# Fitting a minibinder to a loop and helix on a bacterial Smr domain

This site on a bacterial Smr domain-containing protein mixes hydrophobic and charged surfaces. A loop offers backbone groups alongside phenylalanine, methionine and leucine side chains, while the neighbouring helix sets another phenylalanine among glutamates, an arginine and lysines. A binder has to cover nonpolar surface without stranding the polar groups around it.

Target sequence: MNNKTIEVDLHLGAFMRNTNGLSGEEMLAFSIERMKSVLEKAIADNCKEIRFIHGQGRGLLKNRVYEELQTYLNRGKIRRFEPSFFNEDIVVVSLV

Starting minibinder, 63 residues: MMEFDFDFFMDSVNLDKLESVKNQHRLLSALFEKHRGKLSPRAVRQIRRALAILRRRIEELEQ

The two are predicted to dock like this:
Amino acid sequence: MNNKTIEVDLHLGAFMRNTNGLSGEEMLAFSIERMKSVLEKAIADNCKEIRFIHGQGRGLLKNRVYEELQTYLNRGKIRRFEPSFFNEDIVVVSLV
Amino acid sequence: MMEFDFDFFMDSVNLDKLESVKNQHRLLSALFEKHRGKLSPRAVRQIRRALAILRRRIEELEQ
């Protein structure tokens, strides 16, 4: 696992189809919870790095992802996070 | 009608972390209660199955 790059696309609300009735807030909440779950698994598996694709748009998902990552950083659960140098749609999270 | 991808949803849950399981149960329960009338019969069955699994896992982790 340490040599694998894990890349997670948070744009996709893939567990529901035909979702015209779902609010942006509902979709955002599930995307953030999925991000947290995958991050916790990566930490438990001693992965070195995980990447999240959040997109640019209006920045709602990006802002929430950054808020959650800051919480993990403050608690010492991740080493750092920064936007990908070549793609600001991606945040790179260093776990060690 | 709204459809539910059971396998994708369950793969998104960290079943070893009580906080993750509780949060996913809360979010999926709220979605189910709010949108039940729009869900296909298959989606209703699969969401109920997912909720039951999450509830059982919460009980196991709290012991």
């Amino acid at each position: 696992m340490n040599n694998k790059t894990i890349e997670v696309d948070l744009h996709l609300g893939a567990f529901m189809r035909n979702t015209n009735g779902l609010s942006g807030e509902e979709m955002l909440a599930f995307s953030i919870e999925r991000m947290k779950s995958v991050l916790e698994k990566a930490i438990a598996d001693n992965c070195k790095e995980i990447r999240f694709i959040h997109g640019q748009g209006r920045g709602l998902l990006k802002n929430r992802v950054y808020e959650e990552l800051q919480t993990y950083l403050n608690r010492g659960k991740i080493r750092r996070f920064e936007p990908s140098f070549f793609n600001e749609d991606i945040v790179v999270v260093s776990l060690v | 009608m709204m459809e539910f991808d059971f396998d994708f949803f369950m793969d998104s849950v960290n079943l070893d972390k009580l906080e993750s399981v509780k949060n996913q149960h809360r979010l999926l329960s709220a979605l189910f209660e709010k949108h039940r009338g729009k869900l296909s019969p298959r989606a209703v069955r699969q969401i109920r199955r997912a909720l039951a699994i999450l509830r059982r896992r919460i009980e196991e982790l709290e012991q």

All structures and effects on binding described here were computed by a structure prediction model, and none was measured at the bench.

In the starting model, the binder's N-terminal loop ran along target F15 to N18. Its first helix and the following loop reached target F15, R34, S37 and K41, and its second helix lay along the target helix from E26 to S37. A script chose the mutations and applied them to the best design so far, called the parent.

## The second helix and its flanking loops

The first design carried Q24T, in the binder's second helix, where the glutamine rested against target E33. The mutation was predicted to be tolerated, with no clear change, and was not kept. Threonine only grazed E33, and binder S20 lost its hydrogen bond to target S37. New packing of binder M2 against target T19 and binder K17 against target E40 may have offset those losses.

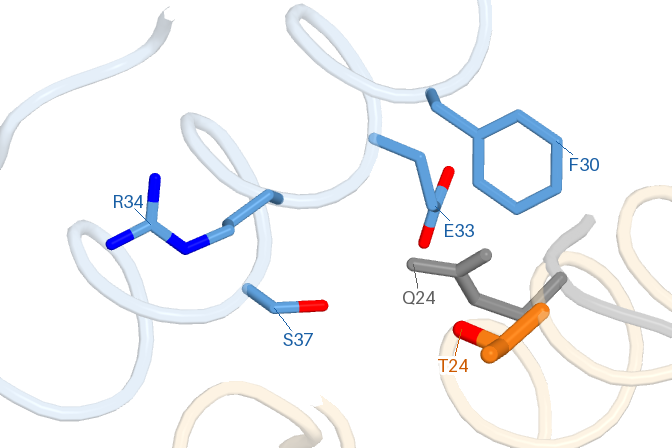
Q24T beside target F30, E33, R34 and S37, with the old side chain in gray, the new one in orange and target residues in blue. Only one of the repeated predictions is pictured each time, with dashes for its possible hydrogen bonds; only those that persist from model to model count as bonds in the text.

V13P/L28F/L39G altered the second helix and the loops on either side. The backbone of V13 had hydrogen-bonded to target K41, while L28 and L39 had brushed target F30 and M16, respectively. This design was predicted to bind far worse and could not be placed reliably on the target. Proline restricts a backbone and glycine loosens it, so either loop may have changed shape, though the bulkier F28 could also have contributed.

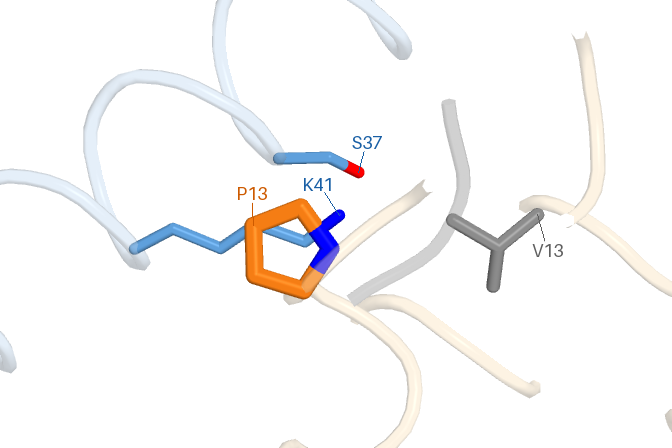
V13P, laid onto the parent's pose, near target S37 and K41.

H35N replaced a histidine late in the second helix that lay against target L22 and E26 and hydrogen-bonded to E26. It was expected to reduce affinity. No dependable bound structure emerged, but the shorter asparagine plausibly could not supply both the ring's packing and its hydrogen bond.

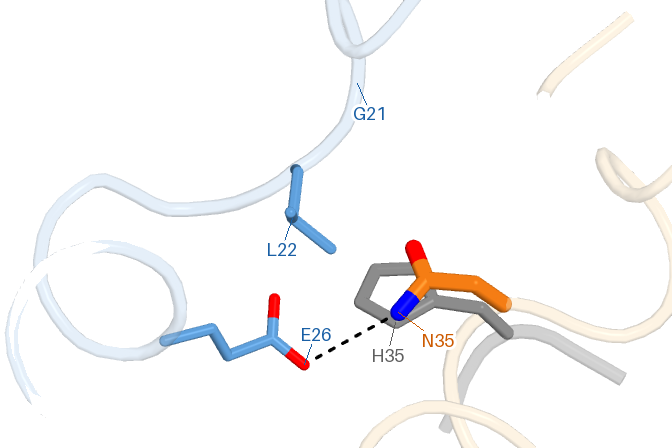
H35N with target G21, L22 and E26.

Q24F returned to the glutamine resting on target E33. This mutation was predicted to strengthen binding greatly, and the design became the parent. The phenylalanine lay against target F30, E33 and R34. Elsewhere, binder N14 gained a backbone hydrogen bond to target S37 as binder S20 lost its bond to that serine, and binder E19 formed a salt bridge with target K36. The ring probably suited this spot because F30 and the methylene groups of E33 and R34 offer a nonpolar surface, despite the charged tips nearby.

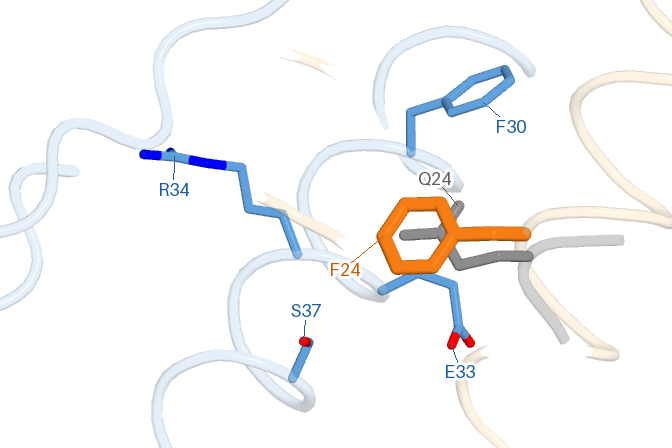
Q24F among target F30, E33, R34 and S37.

## The N-terminal segment and the outlying third helix

M1T/E3W/F8W changed the binder's N-terminal loop and first helix. M1 and E3 had made backbone hydrogen bonds to target N18 and R17, and F8 had nestled against target A14, F15 and R34. The design was expected to be a weaker binder than the Q24F parent. All those contacts persisted, and W3 added packing against R17, so the contacts did not explain the decline.

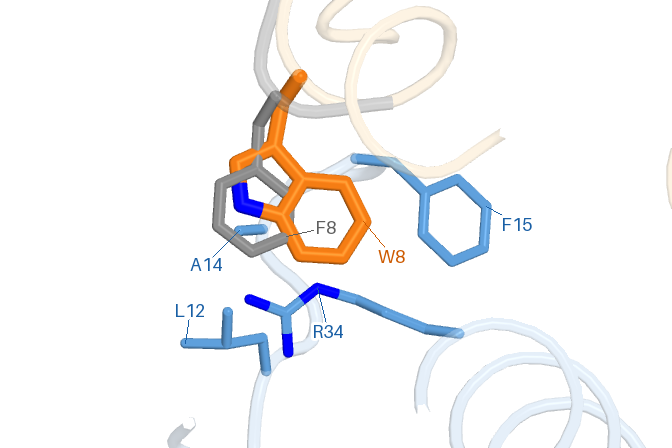
F8W with target L12, A14, F15 and R34.

E60R reversed a charge in the third helix, at a position with no lasting target contact. It was predicted to leave binding about the same and was not carried forward. The arginine also stayed clear of the target. The salt bridge from binder E19 to target K36 disappeared, which suggested that it contributed little.

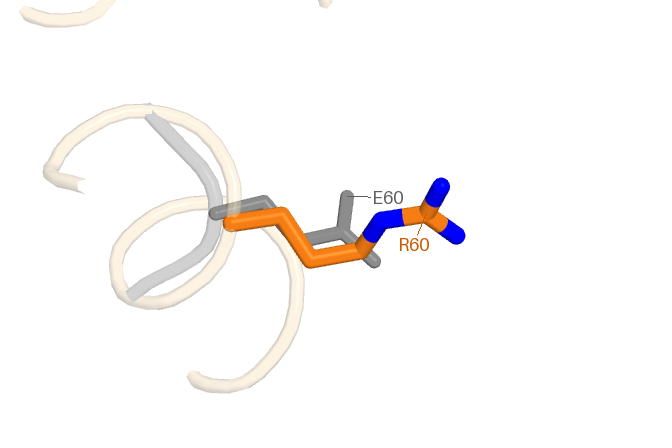
E60R, with no target residue close enough to be drawn.

D5H exchanged an N-terminal loop residue that leaned on target F15 and shared a backbone-to-backbone hydrogen bond with it. The swap was predicted to be tolerated without benefit, leaving the parent unchanged. Histidine kept both interactions, as might be expected where the hydrogen bond does not involve the side chain.

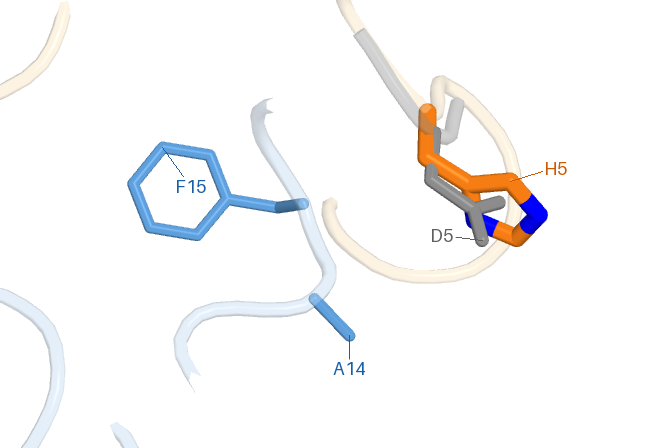
D5H next to target A14 and F15.

In E3Q/F4L/L39V, the original E3 had paired with the backbone of target R17, F4 had pressed against target M16, and L39 had skimmed that same methionine. The combination was predicted to be highly damaging. Q3 kept the backbone bond and L4 still met M16, while V39 had no persistent contact. These small differences did not account for so large a loss. Removing the aromatic ring at position 4 was a possible cause, but it was never tested alone.

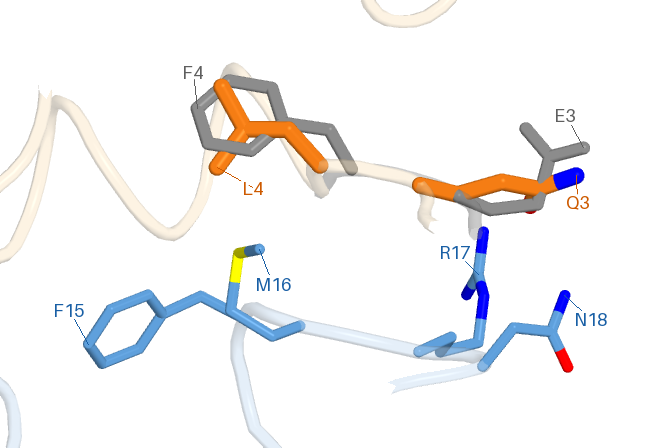
E3Q and F4L along target F15, M16, R17 and N18.

## The face against the target helix

F24H put a smaller, more polar ring where phenylalanine had covered target F30, E33 and R34. It was predicted to weaken binding. Histidine packed only against E33. Binder S12 and N14 lost their backbone hydrogen bonds to target S37, binder S20 regained its bond there, and the salt bridge to target K36 was lost. Like glutamine and threonine, histidine seemed to lack the nonpolar surface needed to span this patch.

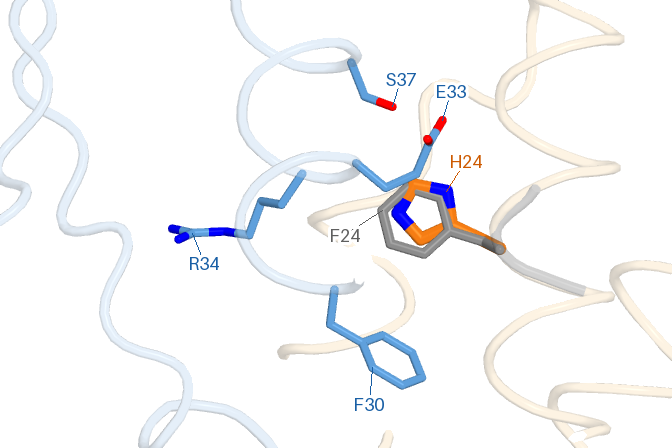
F24H facing target F30, E33, R34 and S37.

D5N/F24P/L39V replaced the same phenylalanine, along with the aspartate paired with target F15 and the leucine at the edge of target M16. This design was expected to be a much weaker binder, and the model found no convincing placement for it. Proline would remove the ring and probably distort the second helix, although its effect could not be separated from those of the other mutations.

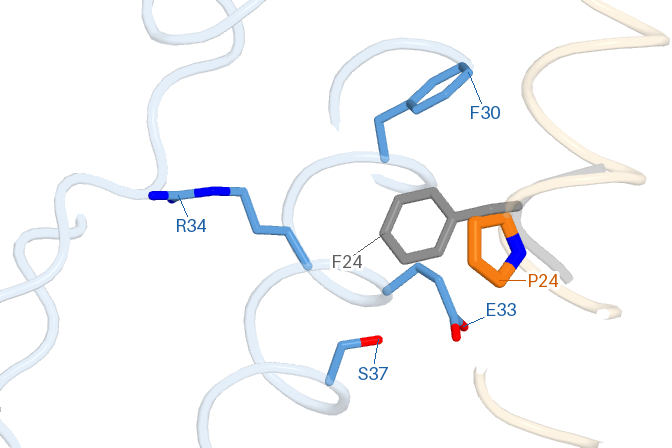
F24P with target F30, E33, R34 and S37.

E3R/V13L/L31R involved the backbone partner of target R17, a valine now in light contact with target S37 and K41, and a second-helix leucine seated on target L22 and F30. It was expected to reduce affinity sharply. The bound arrangement was too uncertain to show new contacts. One likely cost was placing the charge of R31 against hydrophobic side chains, and binder R3 might also have been repelled by target R17.

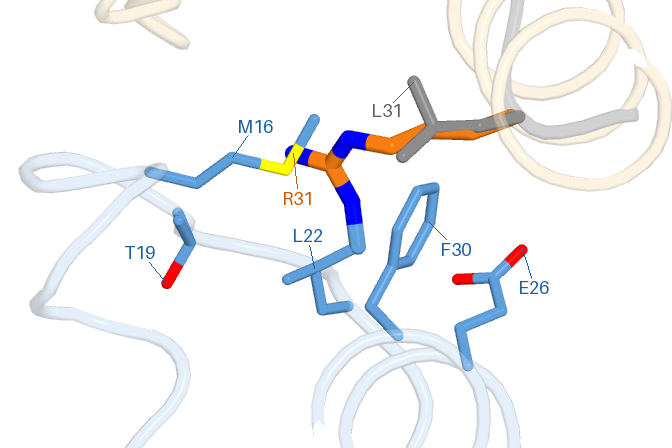
L31R near target M16, T19, L22, E26 and F30.

## Along the target loop

M2S shortened the binder methionine that lay across target M16 and L22. The design was predicted to bind worse. Serine made a hydrogen bond to the backbone of target N18 but gave up the methionine's packing, and binder L31 lost its packing against target F30. The new polar bond apparently could not make up for disrupting a hydrophobic cluster shared by the two chains.

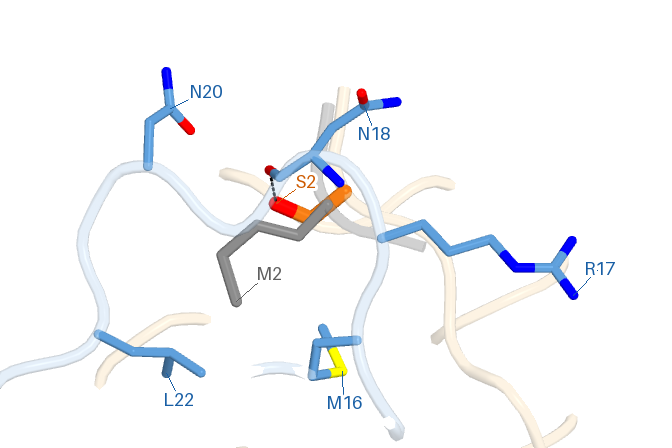
M2S beside target M16, R17, N18 and L22.

D5I/L15F/K38E changed the aspartate on target F15, a binder loop leucine with no stable target contact, and a second-helix lysine that just reached target G21. The set was predicted to be advantageous, and all three mutations joined Q24F in the new parent. I5 retained the backbone bond and packing with target F15 and also lay against target R17, while binder M2 added contact with target T19. The binder's new F15 still had no stable contact, and E38 remained marginal. Isoleucine covering the target ring and the arginine's aliphatic stem was the most visible explanation, but no design isolated it.

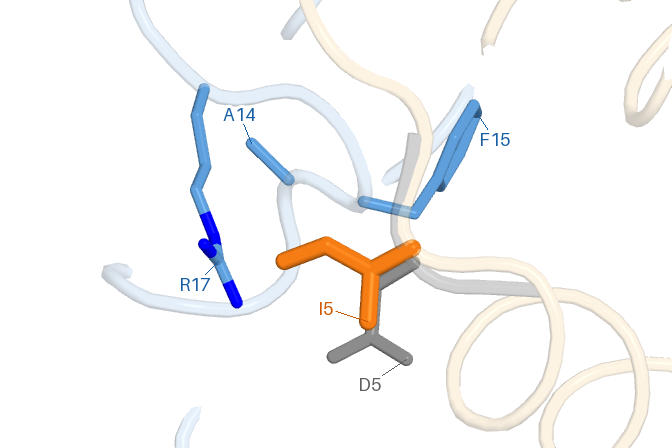
D5I with target A14, F15 and R17.

## The hydrophobic centre and its polar rim

N14Y/E19Q/L31N spanned both rim and centre. N14 had packed against target S37 and K41, with a backbone hydrogen bond to S37. E19 had only a glancing contact with target K36 in this parent, and L31 sat on target L22 and F30. The mutations were predicted to weaken binding severely, leaving no trustworthy complex to inspect. As with L31R, a polar residue at position 31 may have suited the hydrophobic surface poorly, though both designs carried other changes.

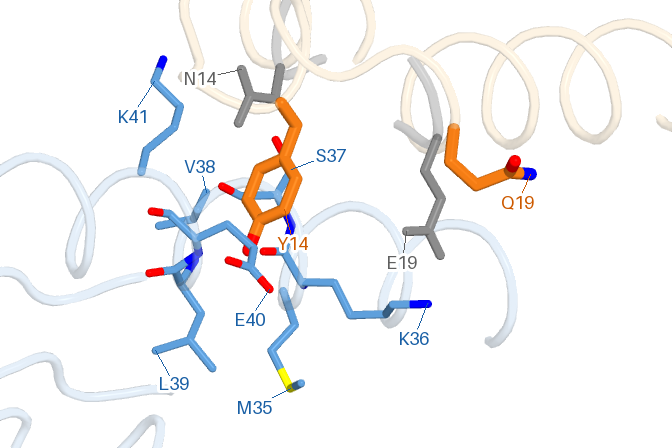
N14Y and E19Q, laid onto the parent's pose, near target K36, S37, E40 and K41.

M2L/V13A/L28F replaced the methionine on target M16, T19 and L22, the valine grazing target S37, and a leucine that now rested on target F30. The design was predicted to bind much worse, with no well-defined position on the target. Branched leucine might not have fitted where flexible methionine did, or F28 might have crowded target F30. Both designs containing L28F fared badly, but both also changed V13, so the cause remained open.

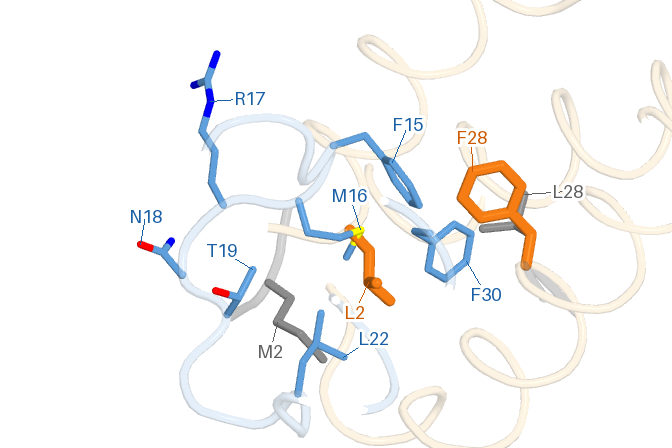
M2L and L28F, laid onto the parent's pose, with target M16, T19, L22 and F30.

M1Q/F24R/K34R altered the residue whose backbone bonded to target N18, the ring on target F30, E33 and R34, and a lysine now at the fringe of target E26. It was predicted to be very damaging, and its contacts could not be assigned with confidence. Arginine at position 24 could in principle pair with target E33, but it would lie near the like charge of target R34 and give up the phenyl ring's packing. That reading fitted the other substitutions there, without excluding effects from the accompanying mutations.

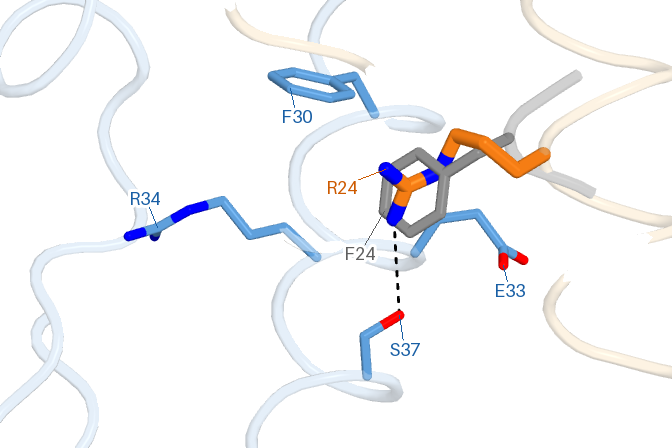
F24R among target F30, E33, R34 and S37.

M1Q/F4Y/F8D changed the same terminal methionine and two binder phenylalanines, F4 on target F15 and M16, and F8 on target F15 and R34. It was expected to reduce affinity greatly, and no reliable binding mode was found. Although aspartate might attract target R34, it probably left the target's F15 ring uncovered. The added hydroxyl of Y4 may have carried its own cost.

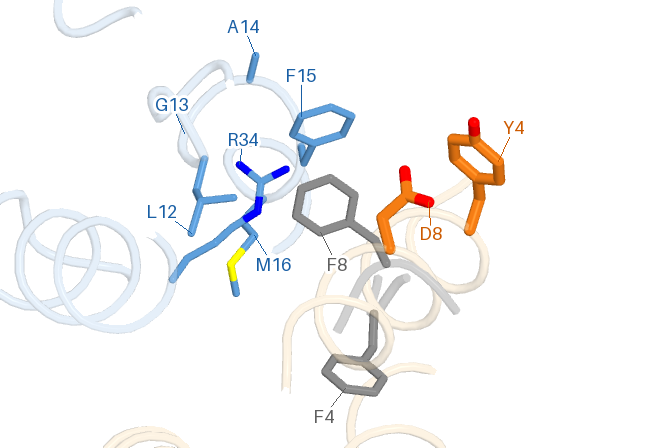
F8D and F4Y near target A14, F15, M16 and R34.

## The whole interface

The best design carried D5I/L15F/Q24F/K38E. It was predicted to bind far better than the starting minibinder, and its interface was modelled with confidence.

Final sequence: MMEFIFDFFMDSVNFDKLESVKNFHRLLSALFEKHRGELSPRAVRQIRRALAILRRRIEELEQ

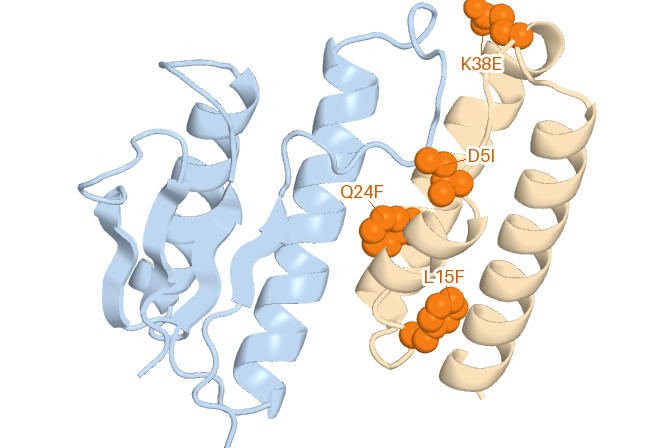
The final complex, with the target in pale blue, the binder in pale orange and the side chains changed by D5I/L15F/Q24F/K38E as orange spheres.

The predictions favored hydrophobic coverage of target F15, M16, L22 and F30. The clearest preference was for phenylalanine at binder position 24, spanning target F30, E33 and R34, where glutamine, threonine and histidine all did less well. Single mutations also supported a long nonpolar methionine over serine at position 2, and histidine over asparagine at position 35, where the ring both packed and hydrogen-bonded to target E26.

The best model completed the cover with aromatic residues at binder positions 4, 8 and 9 and leucines at 27, 28 and 31, though none was tested individually. Binder positions 3 and 5 paired with the target loop through their backbones and kept those bonds with different side chains, with isoleucine at 5 a plausible bonus. At the rim, binder S12, N14 and N23 supplied hydrogen bonds to target S37 and E33.

The predictions disfavored trading nonpolar packing for polar side chains. On the less direct evidence of combined mutations, they also argued against charges at binder positions 8, 24 and 31, proline at 13 or 24, and larger rings at 8 or 28.